Student: The target is a class I SAM-dependent methyltransferase from Actinomycetes.

Target sequence: MASRTVPERITWAVDQIQVAPGQRILEIGCGRGVAISLICDRLETGLVSGIDRSSTAVEAASALNARHLASGLATLRTVSLEDLQPPGLAFDTVFAVNVNLFWVRPPGQELEKIRRMLAPGGTLHLIYEPPSGDKARSTAETTETALEQAGYAVTTCTATARSGATLLCLTGRPR

Starting nanobody: EVQLVESGGGLVQAGGSLRLSCVASGIDIEYLMMAWYRQPPGNERDWVATIQDGNTDYADSVKGRFTVSRDNAKNTLYLQMNSLEPEDTATYYCWDDMDDIWGQGTLVTVSS

In silico complex, binder last:
């Protein structure tokens, strides 16, 4: 038995991105690698890359996903999105859970970098568990506006967690 | 093992101030999303404030009176509470998004 349960927002996020066995997937802010592990259970020929600024988080994620790193199904790096060198092969899916890309500065540079990393038909999923209903509305509005201004077509999906909190997914498709 | 330990609660007169601390161990808090919540007696847990990467956000009921901050060298999250009102009486909890864990809480009682 694991020493802690998988957060509902993580299982919901992995369901929202609809992992297919051959996909190339990037997680921004991968934390302790729980989503990476769940994605690897669904992959066959694809791969998942995780990045996080915290070396402590990446060390924990690497321990949790050791066999997936050994097989090449997963890669994990201590790096910010700002500093990430885009890979030569594009991603079918980029996602982030509870990562605030937008508070420090206008988000166009980050969203454009993500756009350049997406394959044709690829999608960005920004997933949140906001602390209140009012924050859920403002997060959705702010994120939708930023994605639209960066040239993404946006759809929004919500659910209610067992705690009563709103789970929010904004899916962006480059136009 | 990741642990969060709150302290600094106590009894204070209306209009007074307190500073709560949350010491983290087993993880560096520098890049984490962390938050304060509070549970008033007989009520549900309410969000108070969030900090991520130097950015802060507050519930409307505490804006202008409470300030969340952190000291990375001490691996400690703070909540400075000024102009306290009886309605601020609650057990205050620290929360860590990455591990989805809570501290055990510290009681704040504001008397009129």
């Amino acid at each position: 038995m694991a020493s802690r349960t998988v957060p509902e927002r993580i299982t919901w996020a992995v369901d929202q991105i609809q992992v297919a066995p051959g996909q190339r997937i990037l997680e921004i802010g991968c934390g302790r690698g729980v989503a990476i592990s769940l994605i690897c259970d669904r992959l066959e020929t694809g791969l998942v890359s995780g990045i996080d600024r915290s070396s402590t988080a990446v060390e924990a994620a690497s321990a949790l996903n050791a066999r997936h790193l050994a097989s090449g199904l997963a890669t994990l790096r201590t790096v910010s999105l700002e500093d990430l060198q885009p890979p030569g092969l594009a991603f079918d899916t980029v996602f982030a859970v509870n990562v605030n890309l937008f508070w420090v500065r206008p988000p166009g540079q980050e969203l454009e970098k993500i756009r350049r990393m997406l394959a044709p038909g690829g999608t960005l999923h920004l997933i949140y568990e906001p602390p209140s209903g009012d924050k859920a509305r403002s997060t959705a509005e702010t994120t939708e506006t930023a994605l639209e201004q960066a040239g993404y077509a946006v759809t929004t999906c919500t659910a209610t967690a067992r705690s009563g909190a709103t789970l929010l997914c904004l899916t962006g498709r480059p136009r | 093992e990741v642990q969060l330990v709150e302290s600094g609660g106590g009894l204070v007169q209306a209009g007074g101030s307190l500073r709560l601390s949350c010491v983290a161990s087993g993880i560096d808090i520098e890049y984490l999303m962390m938050a304060w919540y509070r549970q008033p007696p007989g009520n549900e847990r309410d969000w108070v404030a969030t900090i991520q990467d130097g950015n802060t956000d507050y519930a409307d009921s505490v804006k202008g009176r409470f300030t969340v901050s952190r000291d990375n060298a001490k691996n400690t999250l703070y909540l400075q509470m000024n102009s306290l009102e009886p309605e601020d009486t609650a057990t205050y909890y620290c929360w860590d998004d990455m591990d989805d864990i809570w501290g055990q809480g510290t009681l704040v009682t504001v008397s009129s």

Tutor: All structures and binding outcomes here are computed predictions, not measurements.

Student: The first step edits the binder with Met98→Glu and Asp99→Tyr. Met98 rests against target Gly31, Arg32 and Ala57, and Asp99 salt-bridges to Arg32. Does this strengthen predicted binding?

Tutor: Yes, it does, and this design becomes the parent for further edits. Glu98 gives up Ala57 but takes over the salt bridge and adds backbone hydrogen bonds with Arg32, while Tyr99 lies against that arginine. The pairing probably suits both its charge and its flat surface.

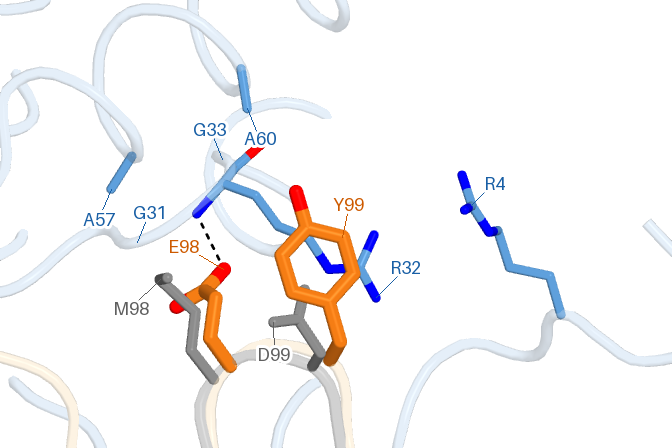
Met98→Glu and Asp99→Tyr near target Gly31, Arg32 and Ala57, with old side chains gray, new ones orange and target residues blue. Each close-up shows one of several predicted models, with close polar atoms joined by dashes; the text follows the consensus of the predictions, so the two can differ.

Student: Binder Asp28 now touches target Thr56, and Tyr99 touches target Arg32. How do Asp28→Thr and Tyr99→Asp affect things?

Tutor: Predicted binding strength decreases sharply. Thr28 hydrogen-bonds to Thr56, but Asp99 pairs with target Arg4, and binder Glu98 loses its salt bridge to Arg32. A looser hold on Arg32 may be responsible.

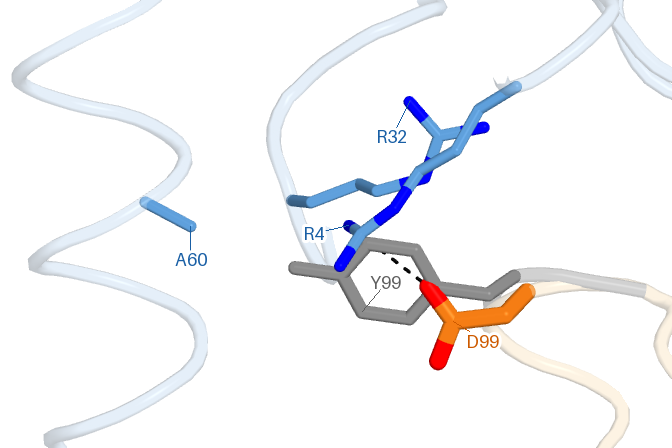
Tyr99→Asp beside target Arg4 and Arg32.

Student: Would Met33→Lys, Glu98→Leu and Tyr99→Asp be a gain or a loss? Met33 contacts target Asn98, and the others hold target Arg32.

Tutor: A large predicted loss. The binder shifts, and Lys33 hardly reaches Asn98. Asp99 bridges to Arg32, but Leu98 lacks the glutamate's polar bonds, which plausibly contributes.

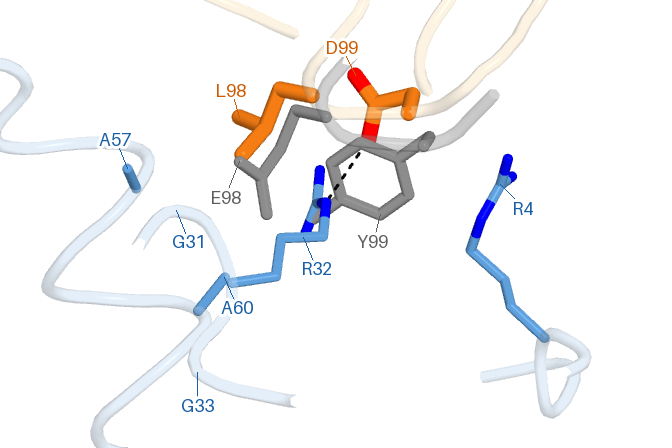
Glu98→Leu and Tyr99→Asp near target Arg4, Arg32 and Ala57.

Student: Binder Asp97 and Asp100 both pair with target Arg9, and Asp97 hydrogen-bonds to target Asn98. Which way does the prediction move with Asp97→Trp and Asp100→Asn?

Tutor: Steeply downward, with no reliable bound arrangement. Removing both acids probably leaves Arg9 without a countercharge, and tryptophan may crowd the site.

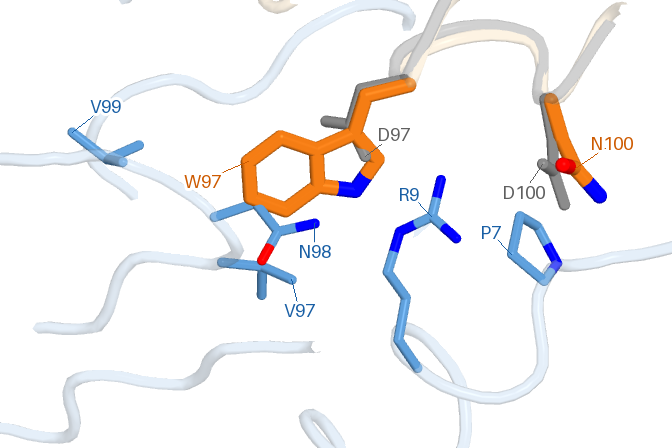
Asp97→Trp and Asp100→Asn laid onto the parent's pose, near target Arg9 and Asn98.

Student: Do Tyr31→Asp and Tyr99→Ile strengthen modelled binding? Tyr31 leans on target Arg53 and Ser54, and Tyr99 on target Arg32.

Tutor: No, it is predicted to get much weaker, and the binder cannot be placed with confidence. Both edits remove aromatic rings, so lost contact surface is a possible cause.

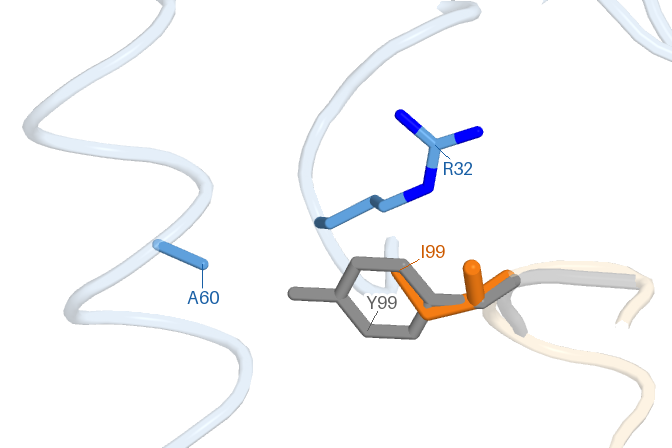
Tyr99→Ile laid onto the parent's pose, beside target Arg32 and Ala60.

Student: What is the impact of Asn55→Tyr and Asp97→Glu? Asn55 touches target Trp103, and Asp97 bonds to target Arg9 and Asn98.

Tutor: Computed binding strength increases, and both edits enter the parent. Glu97 keeps the aspartate's bonds and adds close contact with both partners, while Tyr55 settles against target Asn100. The longer acid and the ring may fit more snugly, offsetting salt bridges lost by binder Glu98 and Asp100.

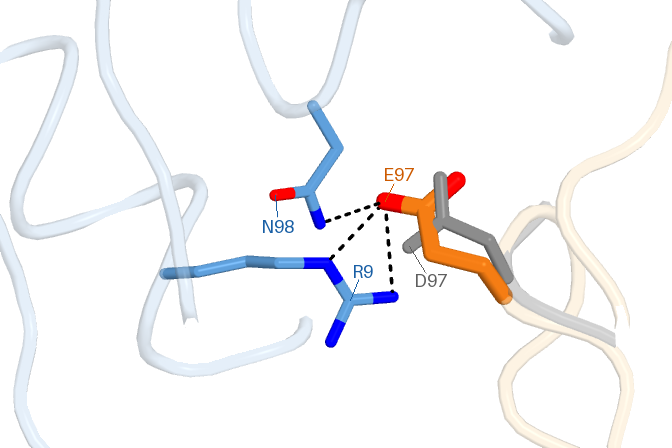
Asp97→Glu with target Arg9 and Asn98.

Student: Are Tyr31→Trp, Met33→Leu and Asp100→Glu a gain or a loss? On the target, Tyr31 meets Arg53 and Ser54, Met33 meets Asn98, and Asp100 now only grazes Pro7 and Arg9.

Tutor: A predicted gain, so this becomes the parent. Trp31 spreads over target Gly31, Ser54, Thr56 and Ala57. Glu100 touches Pro7 and bridges to Arg9, despite nearing the like charge of target Glu129. Leu33 only brushes Asn98, and binder Glu98 regains its salt bridge. The broader ring and longer acid probably help, though the edits cannot be credited separately.

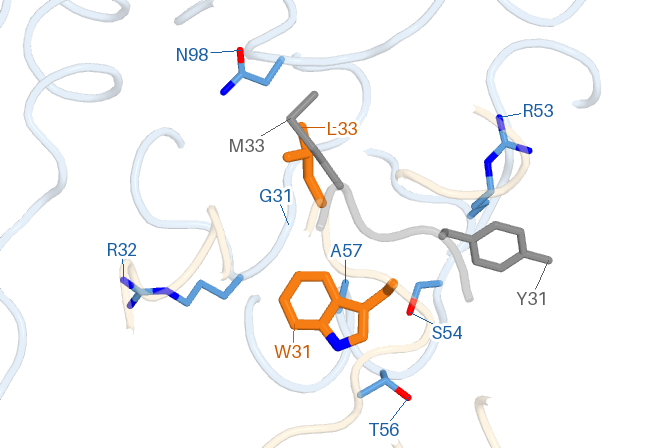
Tyr31→Trp and Met33→Leu near target Gly31, Ser54, Thr56, Ala57 and Asn98.

Student: Where does the prediction go with Glu30→Tyr, Trp31→Leu and Gly54→Phe? Trp31 covers that patch, while Glu30 and Gly54 skim target Thr56 and Val104, respectively.

Tutor: Far downward, with no trustworthy pose. Leucine may be too small for the tryptophan's patch, and the added rings may not fit.

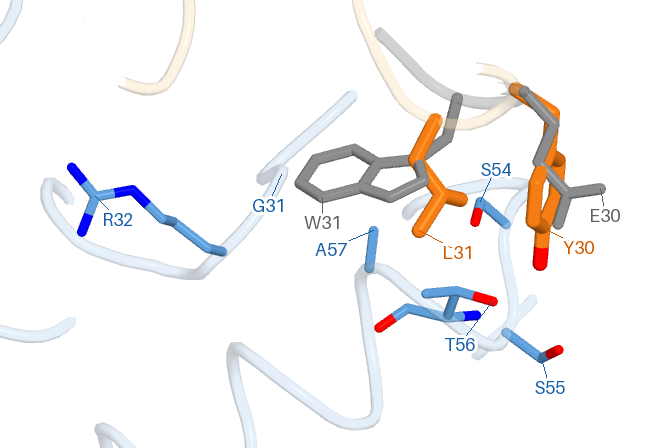
Trp31→Leu and Glu30→Tyr laid onto the parent's pose, near target Ser54, Thr56 and Ala57.

Student: Do Gln52→Met, Asp57→Ser and Glu97→Ser strengthen predicted binding? Gln52 hydrogen-bonds to the backbone of target Asn98, Asp57 pairs with target Lys135, and Glu97 holds target Arg9 and Asn98.

Tutor: No, expected binding is much weaker, and the binder's placement is uncertain. Serine cannot form salt bridges and methionine lacks glutamine's amide, so polar anchors are probably lost together.

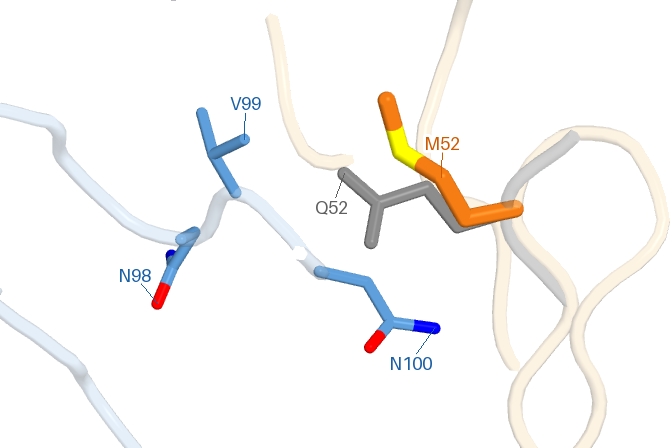
Gln52→Met laid onto the parent's pose, near target Asn98, Val99 and Asn100.

Student: What about Trp31→Tyr and Tyr55→Arg? Trp31 covers the patch around target Thr56, and Tyr55 now contacts target Asn100 and Trp103.

Tutor: Predicted binding strength decreases. Arg55 keeps those neighbours and adds target Val104, while Tyr31 returns to target Arg53 and Ser54. Giving up the tryptophan's coverage is a plausible cost, though the new charge could also matter.

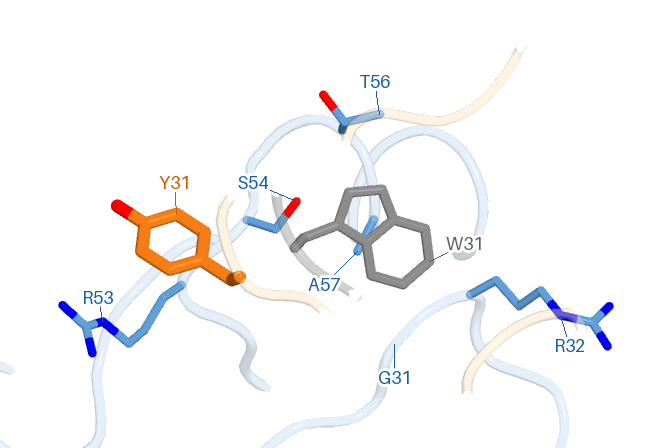
Trp31→Tyr near target Arg53, Ser54, Thr56 and Ala57.

Student: Binder Leu33 scarcely meets target Asn98, and Tyr55 rests on target Asn100 and Trp103. Would Leu33→Phe with Tyr55→Lys be a gain or a loss?

Tutor: A large computed loss, with no dependable pose to explain it. Phenylalanine might crowd its surroundings, and flexible lysine might replace the ring poorly.

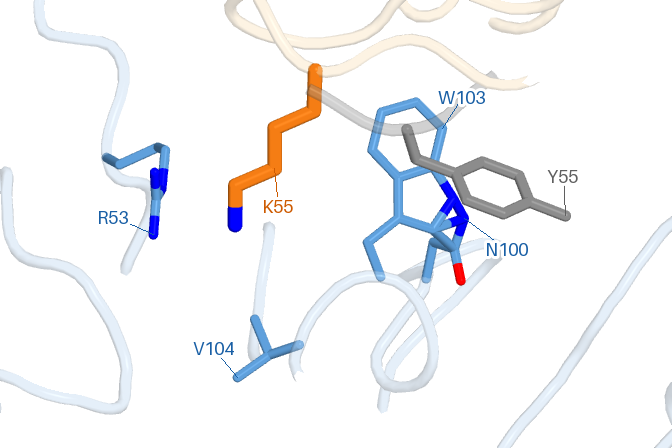
Tyr55→Lys near target Asn100, Trp103 and Val104.

Student: Which direction follows Glu30→Gln, Tyr55→Asp and Tyr99→Glu? On the target, Glu30 grazes Thr56, Tyr55 touches Asn100 and Trp103, and Tyr99 touches Arg32.

Tutor: Modelled binding moves sharply downward. Gln30 has no lasting contact, Asp55 hydrogen-bonds to Asn100, and Glu99 bridges to target Arg4 and Arg32. But the binder shifts and its Trp31 loses most of its patch, suggesting that the new polar bonds do not repay the lost packing.

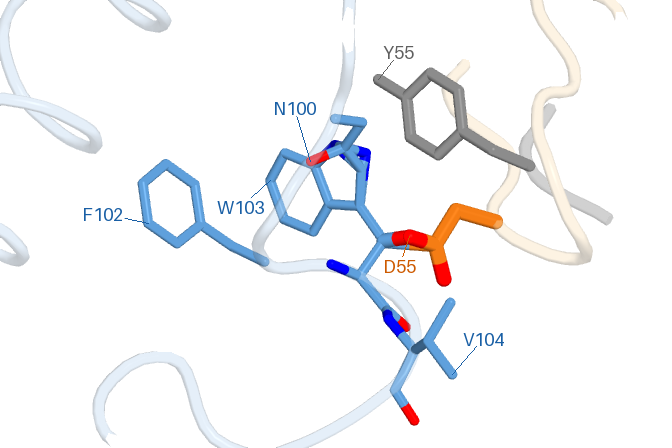
Tyr55→Asp beside target Asn100 and Trp103.

Student: Do Glu30→Gly, Tyr58→Met and Glu97→Leu strengthen computed binding? Glu30 and Tyr58 only brush target Thr56 and Lys135, respectively, while Glu97 grips target Arg9 and Asn98.

Tutor: No, it is predicted to weaken greatly. Gly30 and Met58 make little or no contact. Leu97 keeps the packing and backbone hydrogen bond but loses the salt bridge to Arg9 and the hydrogen bond to Asn98. That points to the carboxylate, although the other edits could affect the binder's shape.

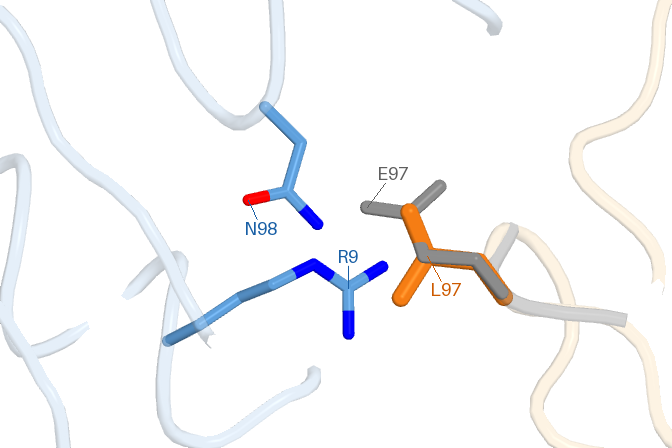
Glu97→Leu with target Arg9 and Asn98.

Student: What is the effect of Glu30→Gln, Trp31→Leu and Tyr99→Leu? Glu30 skims target Thr56, Trp31 covers the patch around it, and Tyr99 lies against target Arg32.

Tutor: Expected binding strength falls steeply. Leu99 still touches Arg32, but Gln30 has no stable partner and Leu31 meets only target Arg53. The pose moves, breaking bonds made by binder Gln52 and Asp53, so the rings may help seat the whole binder.

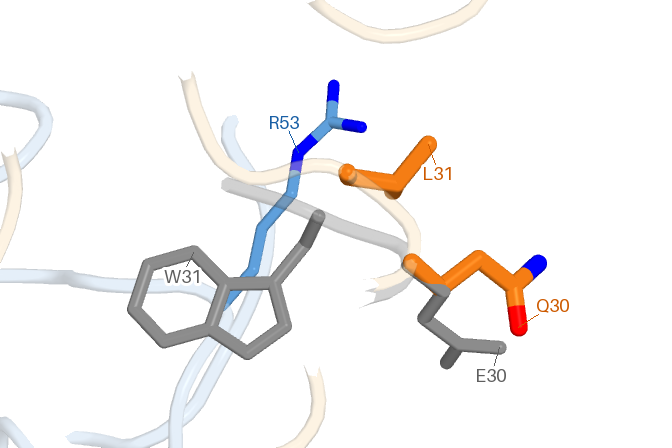
Trp31→Leu and Glu30→Gln near target Arg53, with the parent laid onto the new pose.

Student: Is Thr50→Pro with Tyr55→Phe a gain or a loss? Thr50 has no consistent target contact, and Tyr55 touches target Asn100 and Trp103.

Tutor: A heavy predicted loss. Pro50 also lacks a steady partner and Phe55 keeps the tyrosine's neighbours, so local contacts do not explain it. The binder shifts and its Trp31 leaves most of its patch, perhaps because proline distorts the supporting backbone.

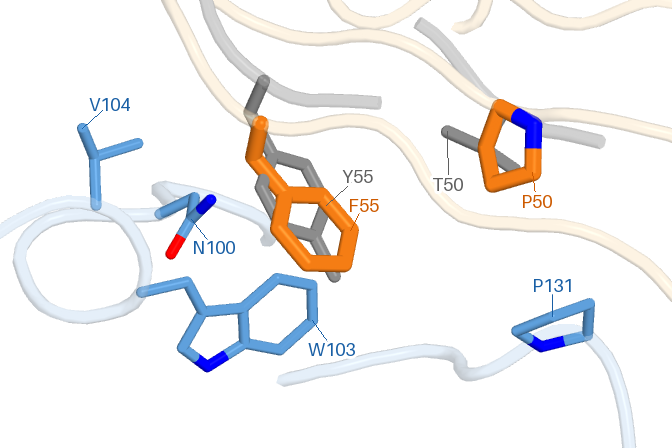
Tyr55→Phe and Thr50→Pro with target Asn100, Trp103 and Pro131.

Student: Binder Leu33 lightly touches target Asn98, and Asp53 pairs with target Arg53. Which way do Leu33→Ile and Asp53→Asn take the prediction?

Tutor: Far downward, and no convincing complex emerges. Neutral asparagine cannot keep the salt bridge, a likely cost, though isoleucine's different branching may contribute.

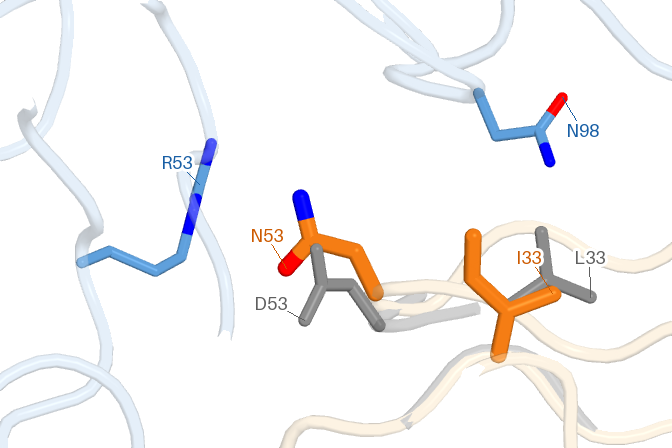
Asp53→Asn and Leu33→Ile laid onto the parent's pose, near target Arg53 and Asn98.

Student: Do Trp31→Tyr, Leu33→Lys and Gly54→Asp strengthen predicted binding? Trp31 covers the patch around target Thr56, while Leu33 and Gly54 graze target Asn98 and Val104, respectively.

Tutor: No, modelled binding gets much weaker. Tyr31 retreats to target Arg53 and Ser54, and Lys33 and Asp54 make only faint contact. Binder Glu97 loses its salt bridge to target Arg9, possibly because the new lysine competes for the acid.

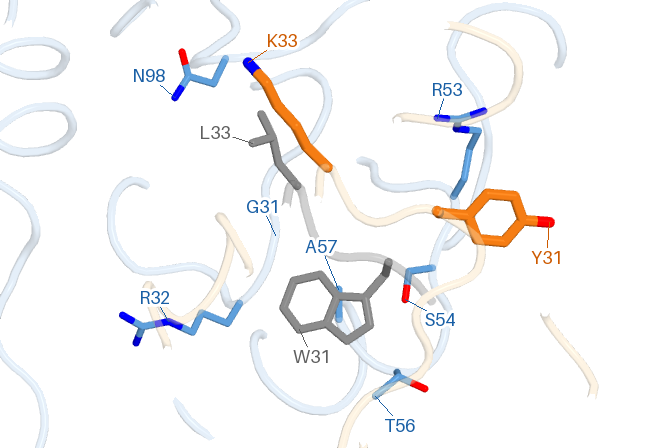
Trp31→Tyr and Leu33→Lys near target Arg53, Ser54 and Asn98.

Student: Which design is best overall?

Tutor: The parent from step seven, which carries Tyr31→Trp, Met33→Leu, Asn55→Tyr, Asp97→Glu, Met98→Glu, Asp99→Tyr and Asp100→Glu. It is predicted to bind far better than the start, with a confidently modelled interface.

Its sequence: EVQLVESGGGLVQAGGSLRLSCVASGIDIEWLLMAWYRQPPGNERDWVATIQDGYTDYADSVKGRFTVSRDNAKNTLYLQMNSLEPEDTATYYCWDEEYEIWGQGTLVTVSS

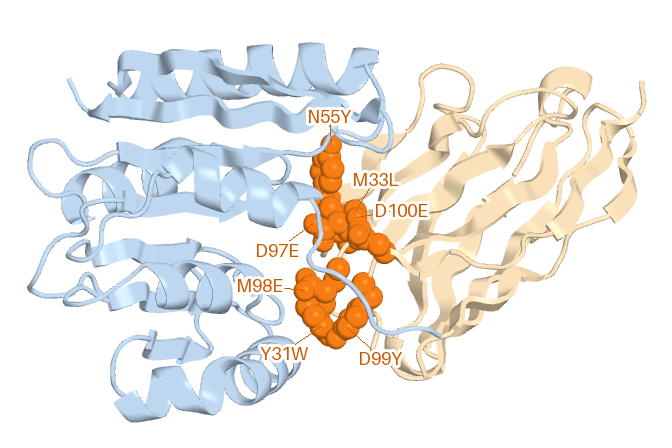
The final complex, with the target pale blue, the binder pale orange and side chains that differ from the start as orange spheres.

Student: What does this target want from a binder?

Tutor: The predictions favor acids facing its basic residues: binder Glu97 and Glu100 at target Arg9, Glu98 at target Arg32, Asp53 at target Arg53, and Asp57 at target Lys135. Binder Gln52 and Glu97 add hydrogen bonds to target Asn98.

They also favor broad aromatic side chains: binder Trp31 over target Gly31, Ser54, Thr56 and Ala57, Tyr55 against target Asn100 and Trp103, and Tyr99 along target Arg32. The binder's framework Trp47, never edited, rests on target Pro131 and Lys135.

They disfavor neutralizing those acids, trading the rings for aliphatic or charged side chains, and placing lysine at binder position 33 or proline at 50. Because every step combines edits, these preferences are inferred from combinations and remain uncertain for any single residue.